Side-chain substitutions in a nanobody designed against a phage head-tail joining protein

The target was a phage head-tail joining family protein from Acinetobacter.

Target sequence: MQSGNLNQYIEVQQKMVEQKPDKTGDREEVWVNIFPIYGHITDSSIRDLIAAGKEQSAVACRILIRQSDVLPGTDWTKCRLVCDGLYYRIIRPLRDNKTGNEFLTLACEQGVYKWQDSN

Starting nanobody (VHH), numbered sequentially along the chain: QVQLVETGGGLVQPGGSLRLSCTASGFTFRKFNMNWVRQAPGKGLEWLSLIIGNGGFTSYADSVKGRFTISRDNAKNTLYLQMNSLQPDDTAVYFCARGDEKGHSFGPESLAHWGQGTQVTVSS

A model of the two together, with the target as the first chain:
């Protein structure tokens, strides 16, 4: 994947937990914008979806980003991605051994217009 | 008009500490991520740290992690950098810089609004 195609504007959001002082046991989970990043979203082809249906049915797209644009200390397990009104759940980062640490691919579920927490 | 004014630089001995301040005006401070960047003599710009608008997330370059602490006071429109264990290699002009309203980008080439800078010199 060539870096010249990283032109989609993506917000990286992280879930943060707030506990209100006056409400014992009440916790509010909020999504906070951490940083934007440019990337390239590739929806799975019909062939890819068929192959994935036996092993990893949730993966529906891959999002390519430049590793140097990622804020140090980012924990992808606490993040979601937002692009063009769609929310993407990150399944896992995919390592690219051929380019070392230049690029990172995020395996994601299909983008949705309304976010639902996985609980 | 966006204005960022750094203060608190000066001469300090190795192992010493300084606290830099950046007073912001001309925009709604709490809505923007804020950054510290430095430029050592004869070198390029080096991004140091970021804090998001509500103060709930911070990030640091490896070169300063553990020694520098970024913070903000949104009621005073002021950004801070506490610098501890300073060494001669920390000698630089230190700038505060605003990210864009969408929280975009932390690298120096992506930051559009900068202060004038304050000189920090670490020397015995």

All structures and outcomes described here were predicted by computation, and none was measured.

The first step combined N33V in CDR1 with N54I in CDR2. Binder N33 had hydrogen-bonded to the backbone of target I34, while N54 had only grazed target V32. The pair was predicted to be deleterious, and the starting design was retained. The variant could not be placed reliably on the target. A valine side chain cannot form a hydrogen bond, which may explain the loss, although the two substitutions were not separated.

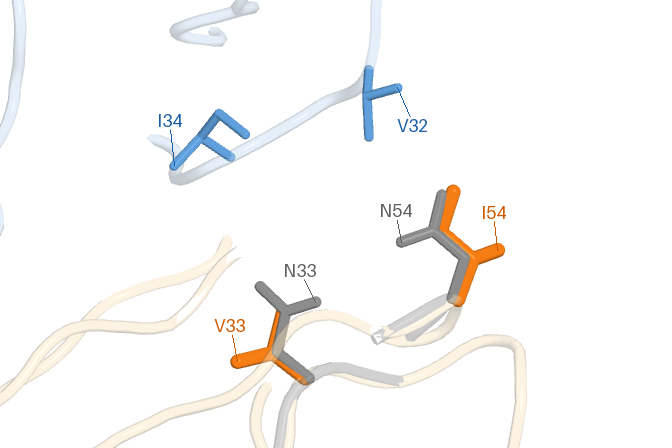
N33V and N54I near target V32 and I34, overlaid on the earlier pose, with old side chains gray, new ones orange and target residues blue. These views use one predicted model apiece and draw its polar contacts as dashes; the text follows the consensus of the predictions, so the two can differ.

The second step made L50N in CDR2, where leucine had rested against target L71. Predicted binding was weaker than for the starting design. No dependable pose emerged, but asparagine is close to leucine in size, so the likely problem was a polar amide facing a hydrophobic side chain.

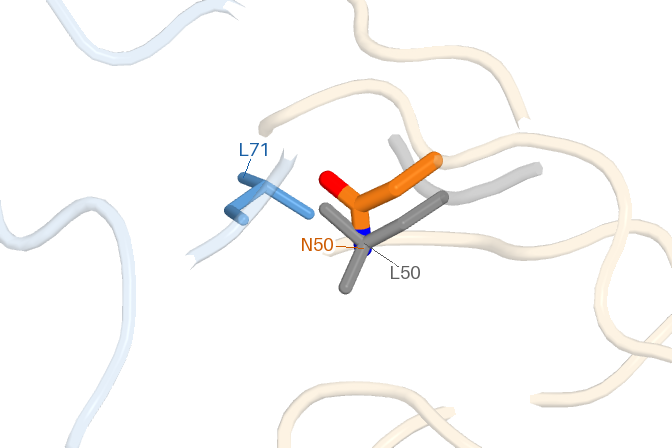
L50N beside target L71.

G53S and F57R were then introduced together in CDR2. G53 had made no consistent contact, whereas F57 had lain against target M16 and I34. Predicted affinity was far lower, and both were discarded. The binding geometry was uncertain. A charged arginine would plausibly suit that nonpolar patch poorly, but serine might also have disturbed the loop.

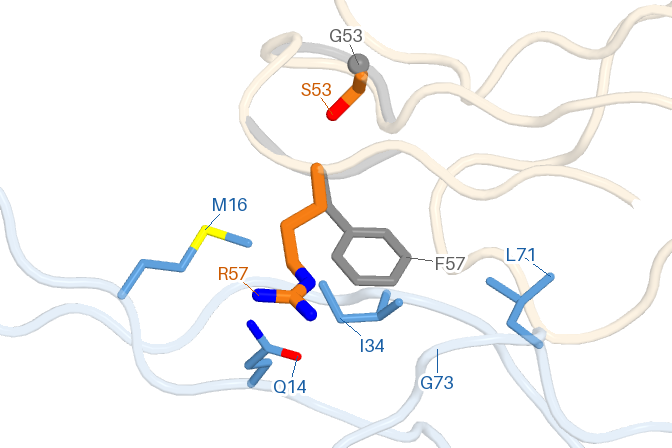
G53S and F57R overlaid on the earlier pose, near target Q14, M16, I34 and L71.

Next came G103L in CDR3, at a glycine that had brushed target F35 and P36. It was predicted to be neutral and was not kept. The leucine found no steady partner, and target L71 gained contact with binder F57 while losing it with framework residue W47. Hydrophobic bulk apparently added little without a surface to cover.

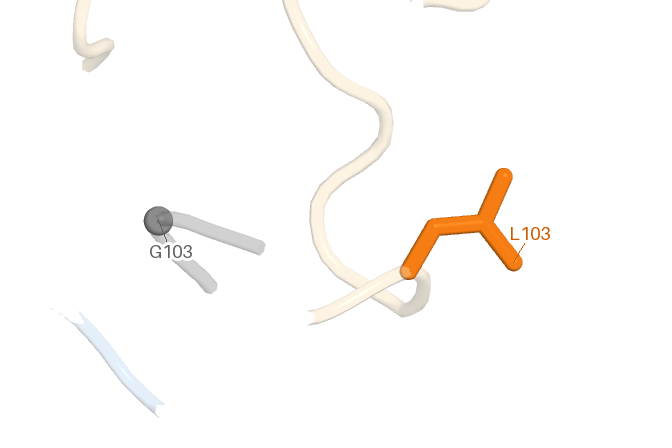
G103L, with the old binder overlaid on the new pose and no target residue close enough to draw.

The fifth step paired K102G with F106W in CDR3. The backbone of K102 had hydrogen-bonded to target Y9, and F106 had sat against target D69, V70, L71 and P72. The variant was a better predicted binder and became the best design so far. G102 made no steady contact, but W106 kept the phenylalanine's partners, reached target F35 and hydrogen-bonded to the backbone of target D69. Binder F57 also picked up target Q14 and L71. Tryptophan offers a larger ring system and an NH donor, an attractive explanation, though a contribution from K102G could not be excluded.

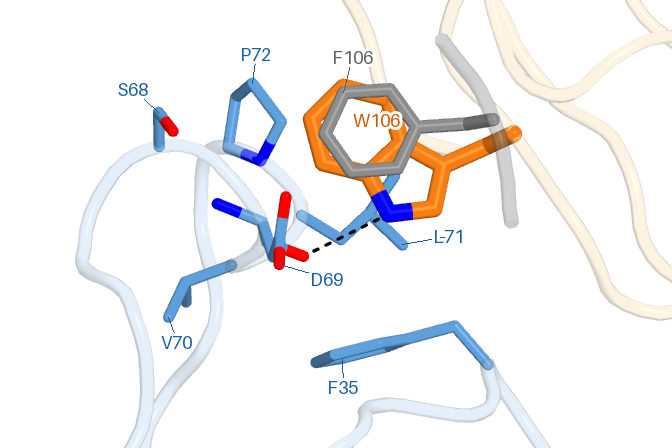
F106W among target F35, S68, D69, V70, L71 and P72.

On this new background, S105I replaced a CDR3 serine that had lightly touched target P36. Predicted affinity was lower, so serine stayed. Isoleucine packed against target Y38, and the contacts alone did not explain the decline.

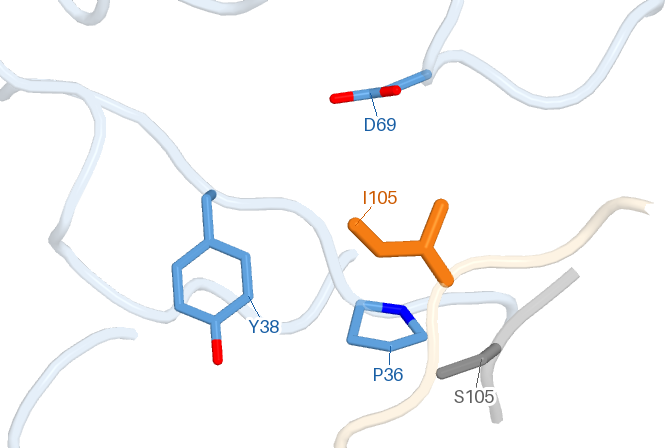
S105I near target P36, Y38 and D69.

I52K changed a CDR2 residue that had packed against target M16 and I34. It was predicted to be strongly deleterious and was rejected. The variant had no trustworthy pose. Lysine probably brought a charge into a hydrophobic contact, where shedding its surrounding water would be costly.

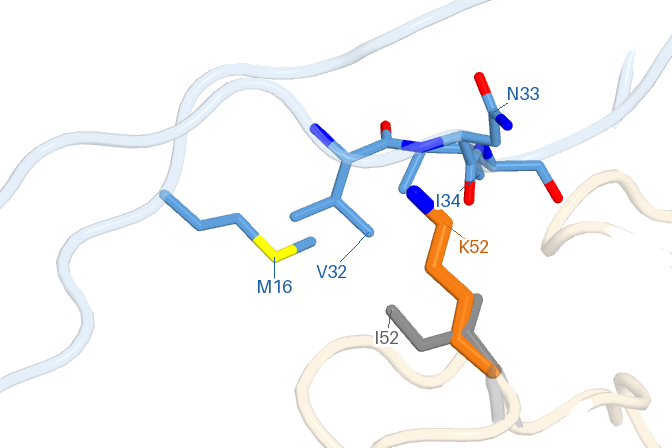
I52K overlaid on the earlier pose, near target M16, V32, N33 and I34.

The eighth step made N54L, at the asparagine that had skimmed target V32. Predicted binding was essentially unchanged, and asparagine was retained. Leucine just reached target E18. Elsewhere, binder H104 gained packing with target E11 and F35, while binder I52 lost target M16, changes that may have offset each other.

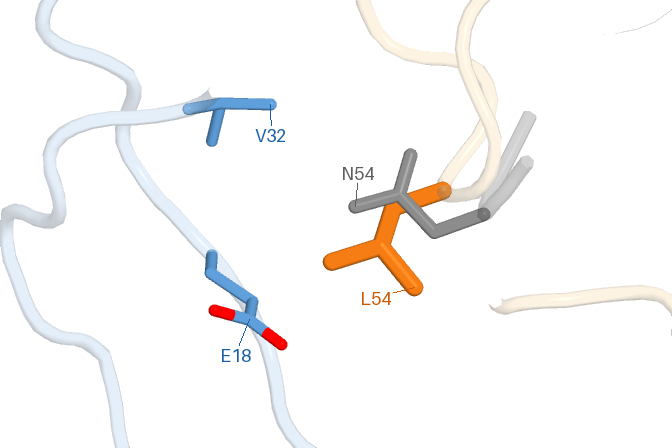
N54L near target E18 and V32.

S105Y put an aromatic ring in place of the serine at the edge of target P36. This gave a poorer predicted binder than the best design so far, even though tyrosine packed against target P36 and Y38 and hydrogen-bonded to the latter. Together with S105I, it suggested that bulk here carried a cost that added contacts did not repay.

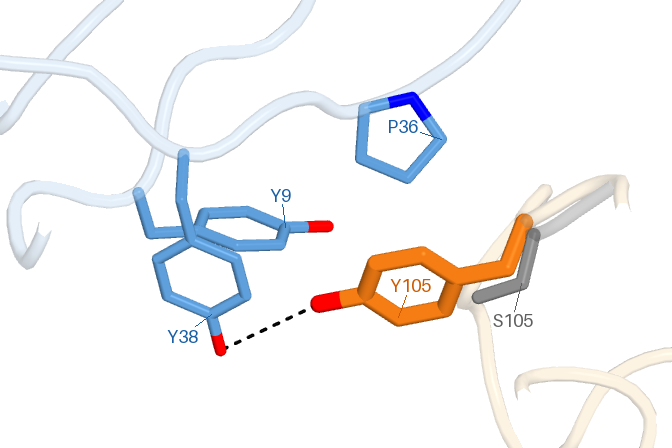
S105Y near target Y9, P36 and Y38.

L50D exchanged the leucine lying against target L71 for aspartate. Predicted binding was much weaker, and leucine stayed. No reliable complex was obtained. As with L50N, a polar group probably matched the target's leucine badly, and a charged carboxylate would be harder still to bury.

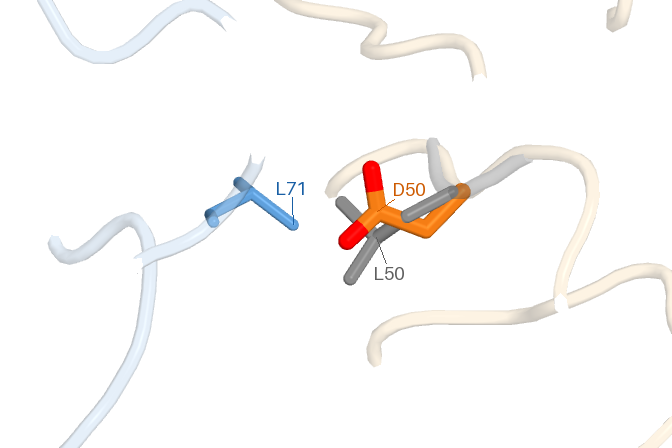
L50D overlaid on the earlier pose, beside target L71.

The eleventh step combined G56S in CDR2 with S105F. The old residues had made only glancing contact, G56 with target M16 and S105 with target P36. The result was a far poorer predicted binder and was set aside. Its placement was uncertain. Phenylalanine fitted the pattern of unfavorable large residues at position 105, but the effect of G56S was not isolated.

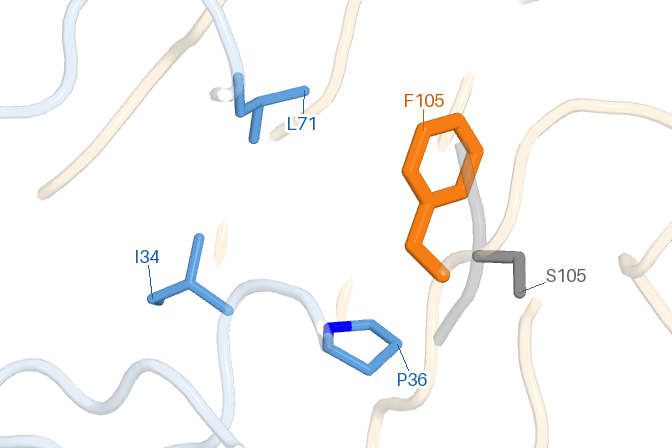
S105F with target I34, P36 and L71.

G56L then changed the same glycine beside target M16, this time alone. Predicted affinity was higher, and the variant became the best design so far, carrying G56L along with K102G and F106W. Leucine lightly touched target M16, V17 and E18, and in this design binder N54 hydrogen-bonded to target E18. The leucine may have helped seat CDR2 along that strand, although such light contacts explained the gain only in part.

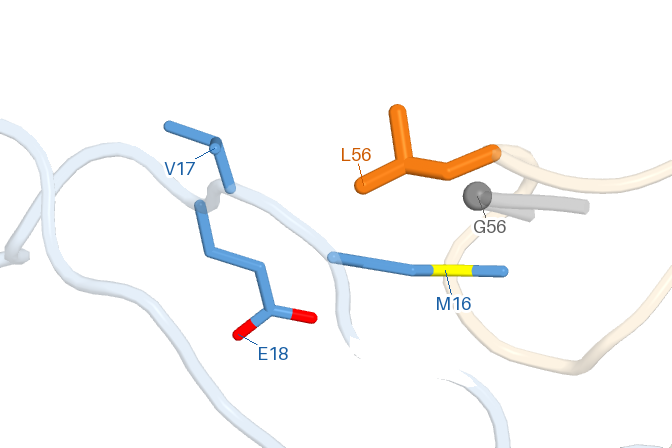
G56L alongside target M16, V17 and E18.

N54T followed, at the asparagine now bonded to target E18. The substitution was predicted to be deleterious and was dropped. Threonine made no lasting contact, and binder I52 lost target M16. The shorter reach of threonine probably cost the hydrogen bond. The neutral N54L had been tried before that bond was present, so the value of this position seemed to depend on its neighbors.

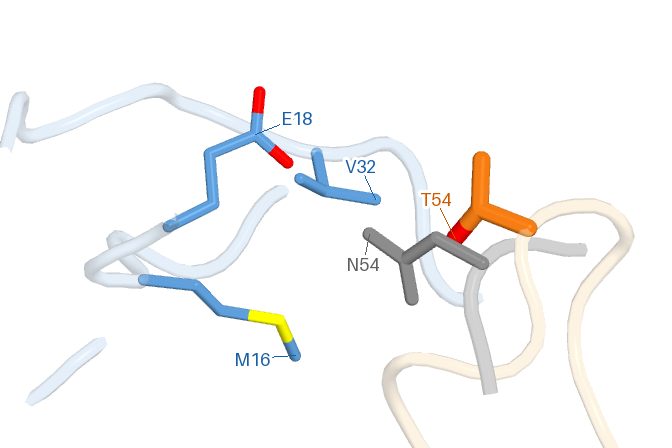
N54T near target M16, E18 and V32.

The fourteenth step made N33Y, replacing the binder asparagine that bonded to the backbone of target I34. Predicted affinity was far lower, and asparagine was kept. Tyrosine hydrogen-bonded to the backbone of target N33 and I34 and packed against the latter. However, binder I52 lost target M16 and I34, and binder N54 lost its bond to target E18. The large ring likely made its own contacts at the expense of those of CDR2.

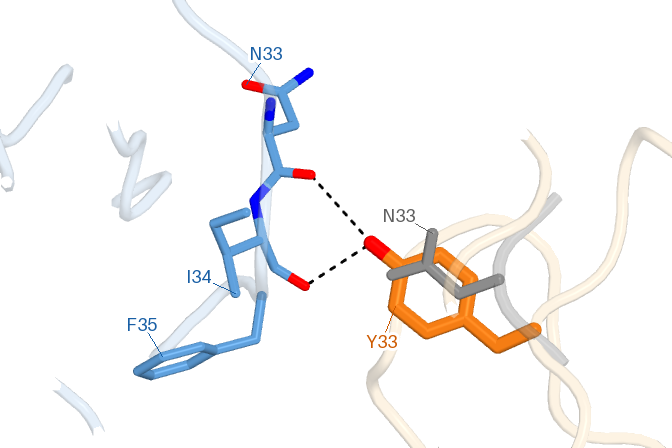
Binder substitution N33Y beside target N33, I34 and F35.

P108L altered a CDR3 proline that had no persistent contact with the target. Predicted binding was weaker, so proline remained. Leucine made no steady contact either, leaving the result unexplained at the interface. Proline restricts the backbone and may have helped shape the loop.

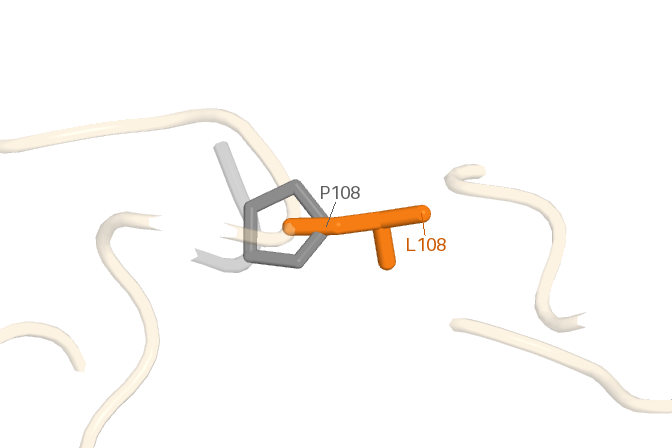
P108L, with no target residue close enough to draw.

L50F placed an aromatic residue where leucine had met target L71. The variant was a poorer predicted binder and was not carried forward. Phenylalanine contacted both target I34 and L71, but binder H104 lost its packing with target P36. With the asparagine and aspartate results, this suggested that position 50 depended on size and shape as well as hydrophobicity.

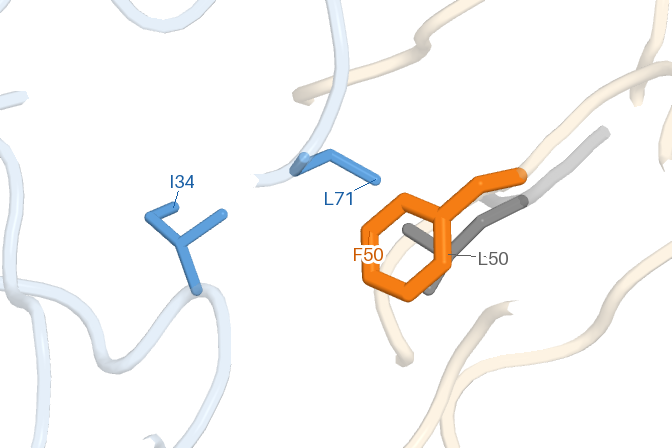
L50F near target I34 and L71.

S59M replaced a CDR2 serine that had nestled against target L71 and hydrogen-bonded to the backbone of target P72. It was predicted to be strongly deleterious, and serine was retained. The complex could not be modelled with confidence. Methionine lacks a hydroxyl and is considerably longer, so it may have both removed the bond and crowded the target loop.

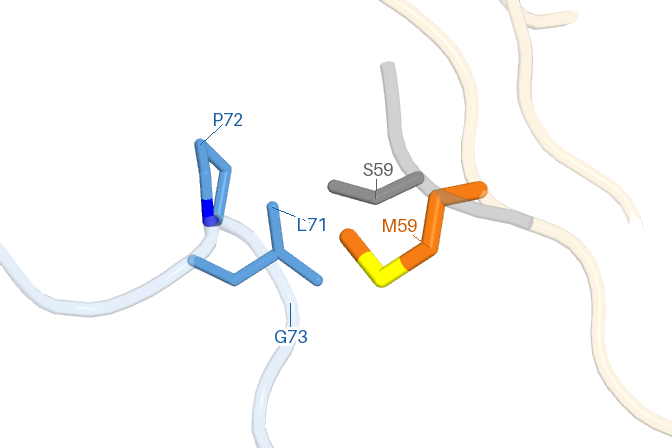
S59M near target L71, P72 and G73.

F57L changed the phenylalanine that had spanned target Q14, M16, I34 and L71. The substitution was predicted to be beneficial and was kept. Leucine retained only target M16 and I34, so the gain did not come from a wider reach. A smaller aliphatic side chain may simply have fitted better among binder I52 and L56.

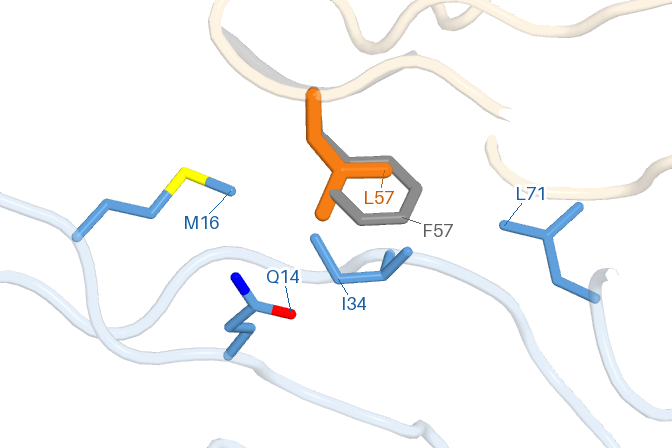
F57L among target Q14, M16, I34 and L71.

The best design overall carried G56L, F57L, K102G and F106W. It was a far better predicted binder than the start, and its interface was modelled with moderate confidence.

Final sequence: QVQLVETGGGLVQPGGSLRLSCTASGFTFRKFNMNWVRQAPGKGLEWLSLIIGNGLLTSYADSVKGRFTISRDNAKNTLYLQMNSLQPDDTAVYFCARGDEGGHSWGPESLAHWGQGTQVTVSS

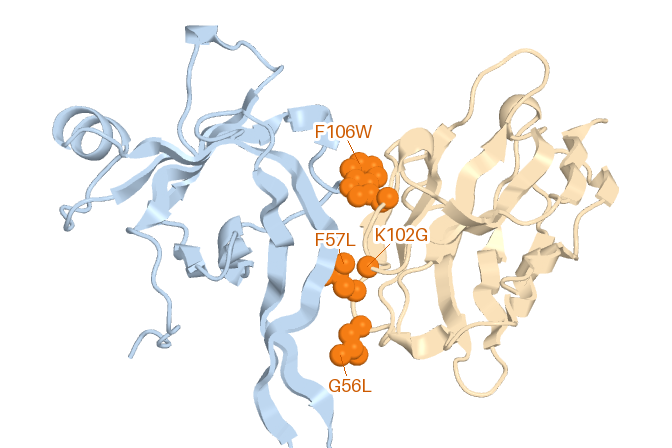
The whole final complex, with the target pale blue, the binder pale orange and side chains that differ from the start as orange spheres.

The predictions favored a binder that covered two hydrophobic regions of the target. On the strands bearing target M16 and I34, they favored aliphatic side chains at binder I52, L56 and L57. Around the loop bearing target L71 and P72, the interface rested on binder W47, a medium-sized hydrophobic L50 and a large aromatic W106, whose advantage was seen only together with K102G. Compact polar residues complemented this packing: binder N33 and S59 bonded to the target backbone at I34 and P72, respectively, and binder N54 bonded to target E18. Binder H104, which was never varied, bonded to target E11 and lay against target N33 and P36.

The predictions disfavored polar or charged residues at binder position 50, lysine at 52 and possibly arginine at 57. They also argued against larger side chains at 33, 50, 59 and 105, and against exchanging P108 for leucine. Extra contacts were an unreliable guide, and predicted affinity was best served by side chains that suited the local surface while leaving their neighbors' interactions intact.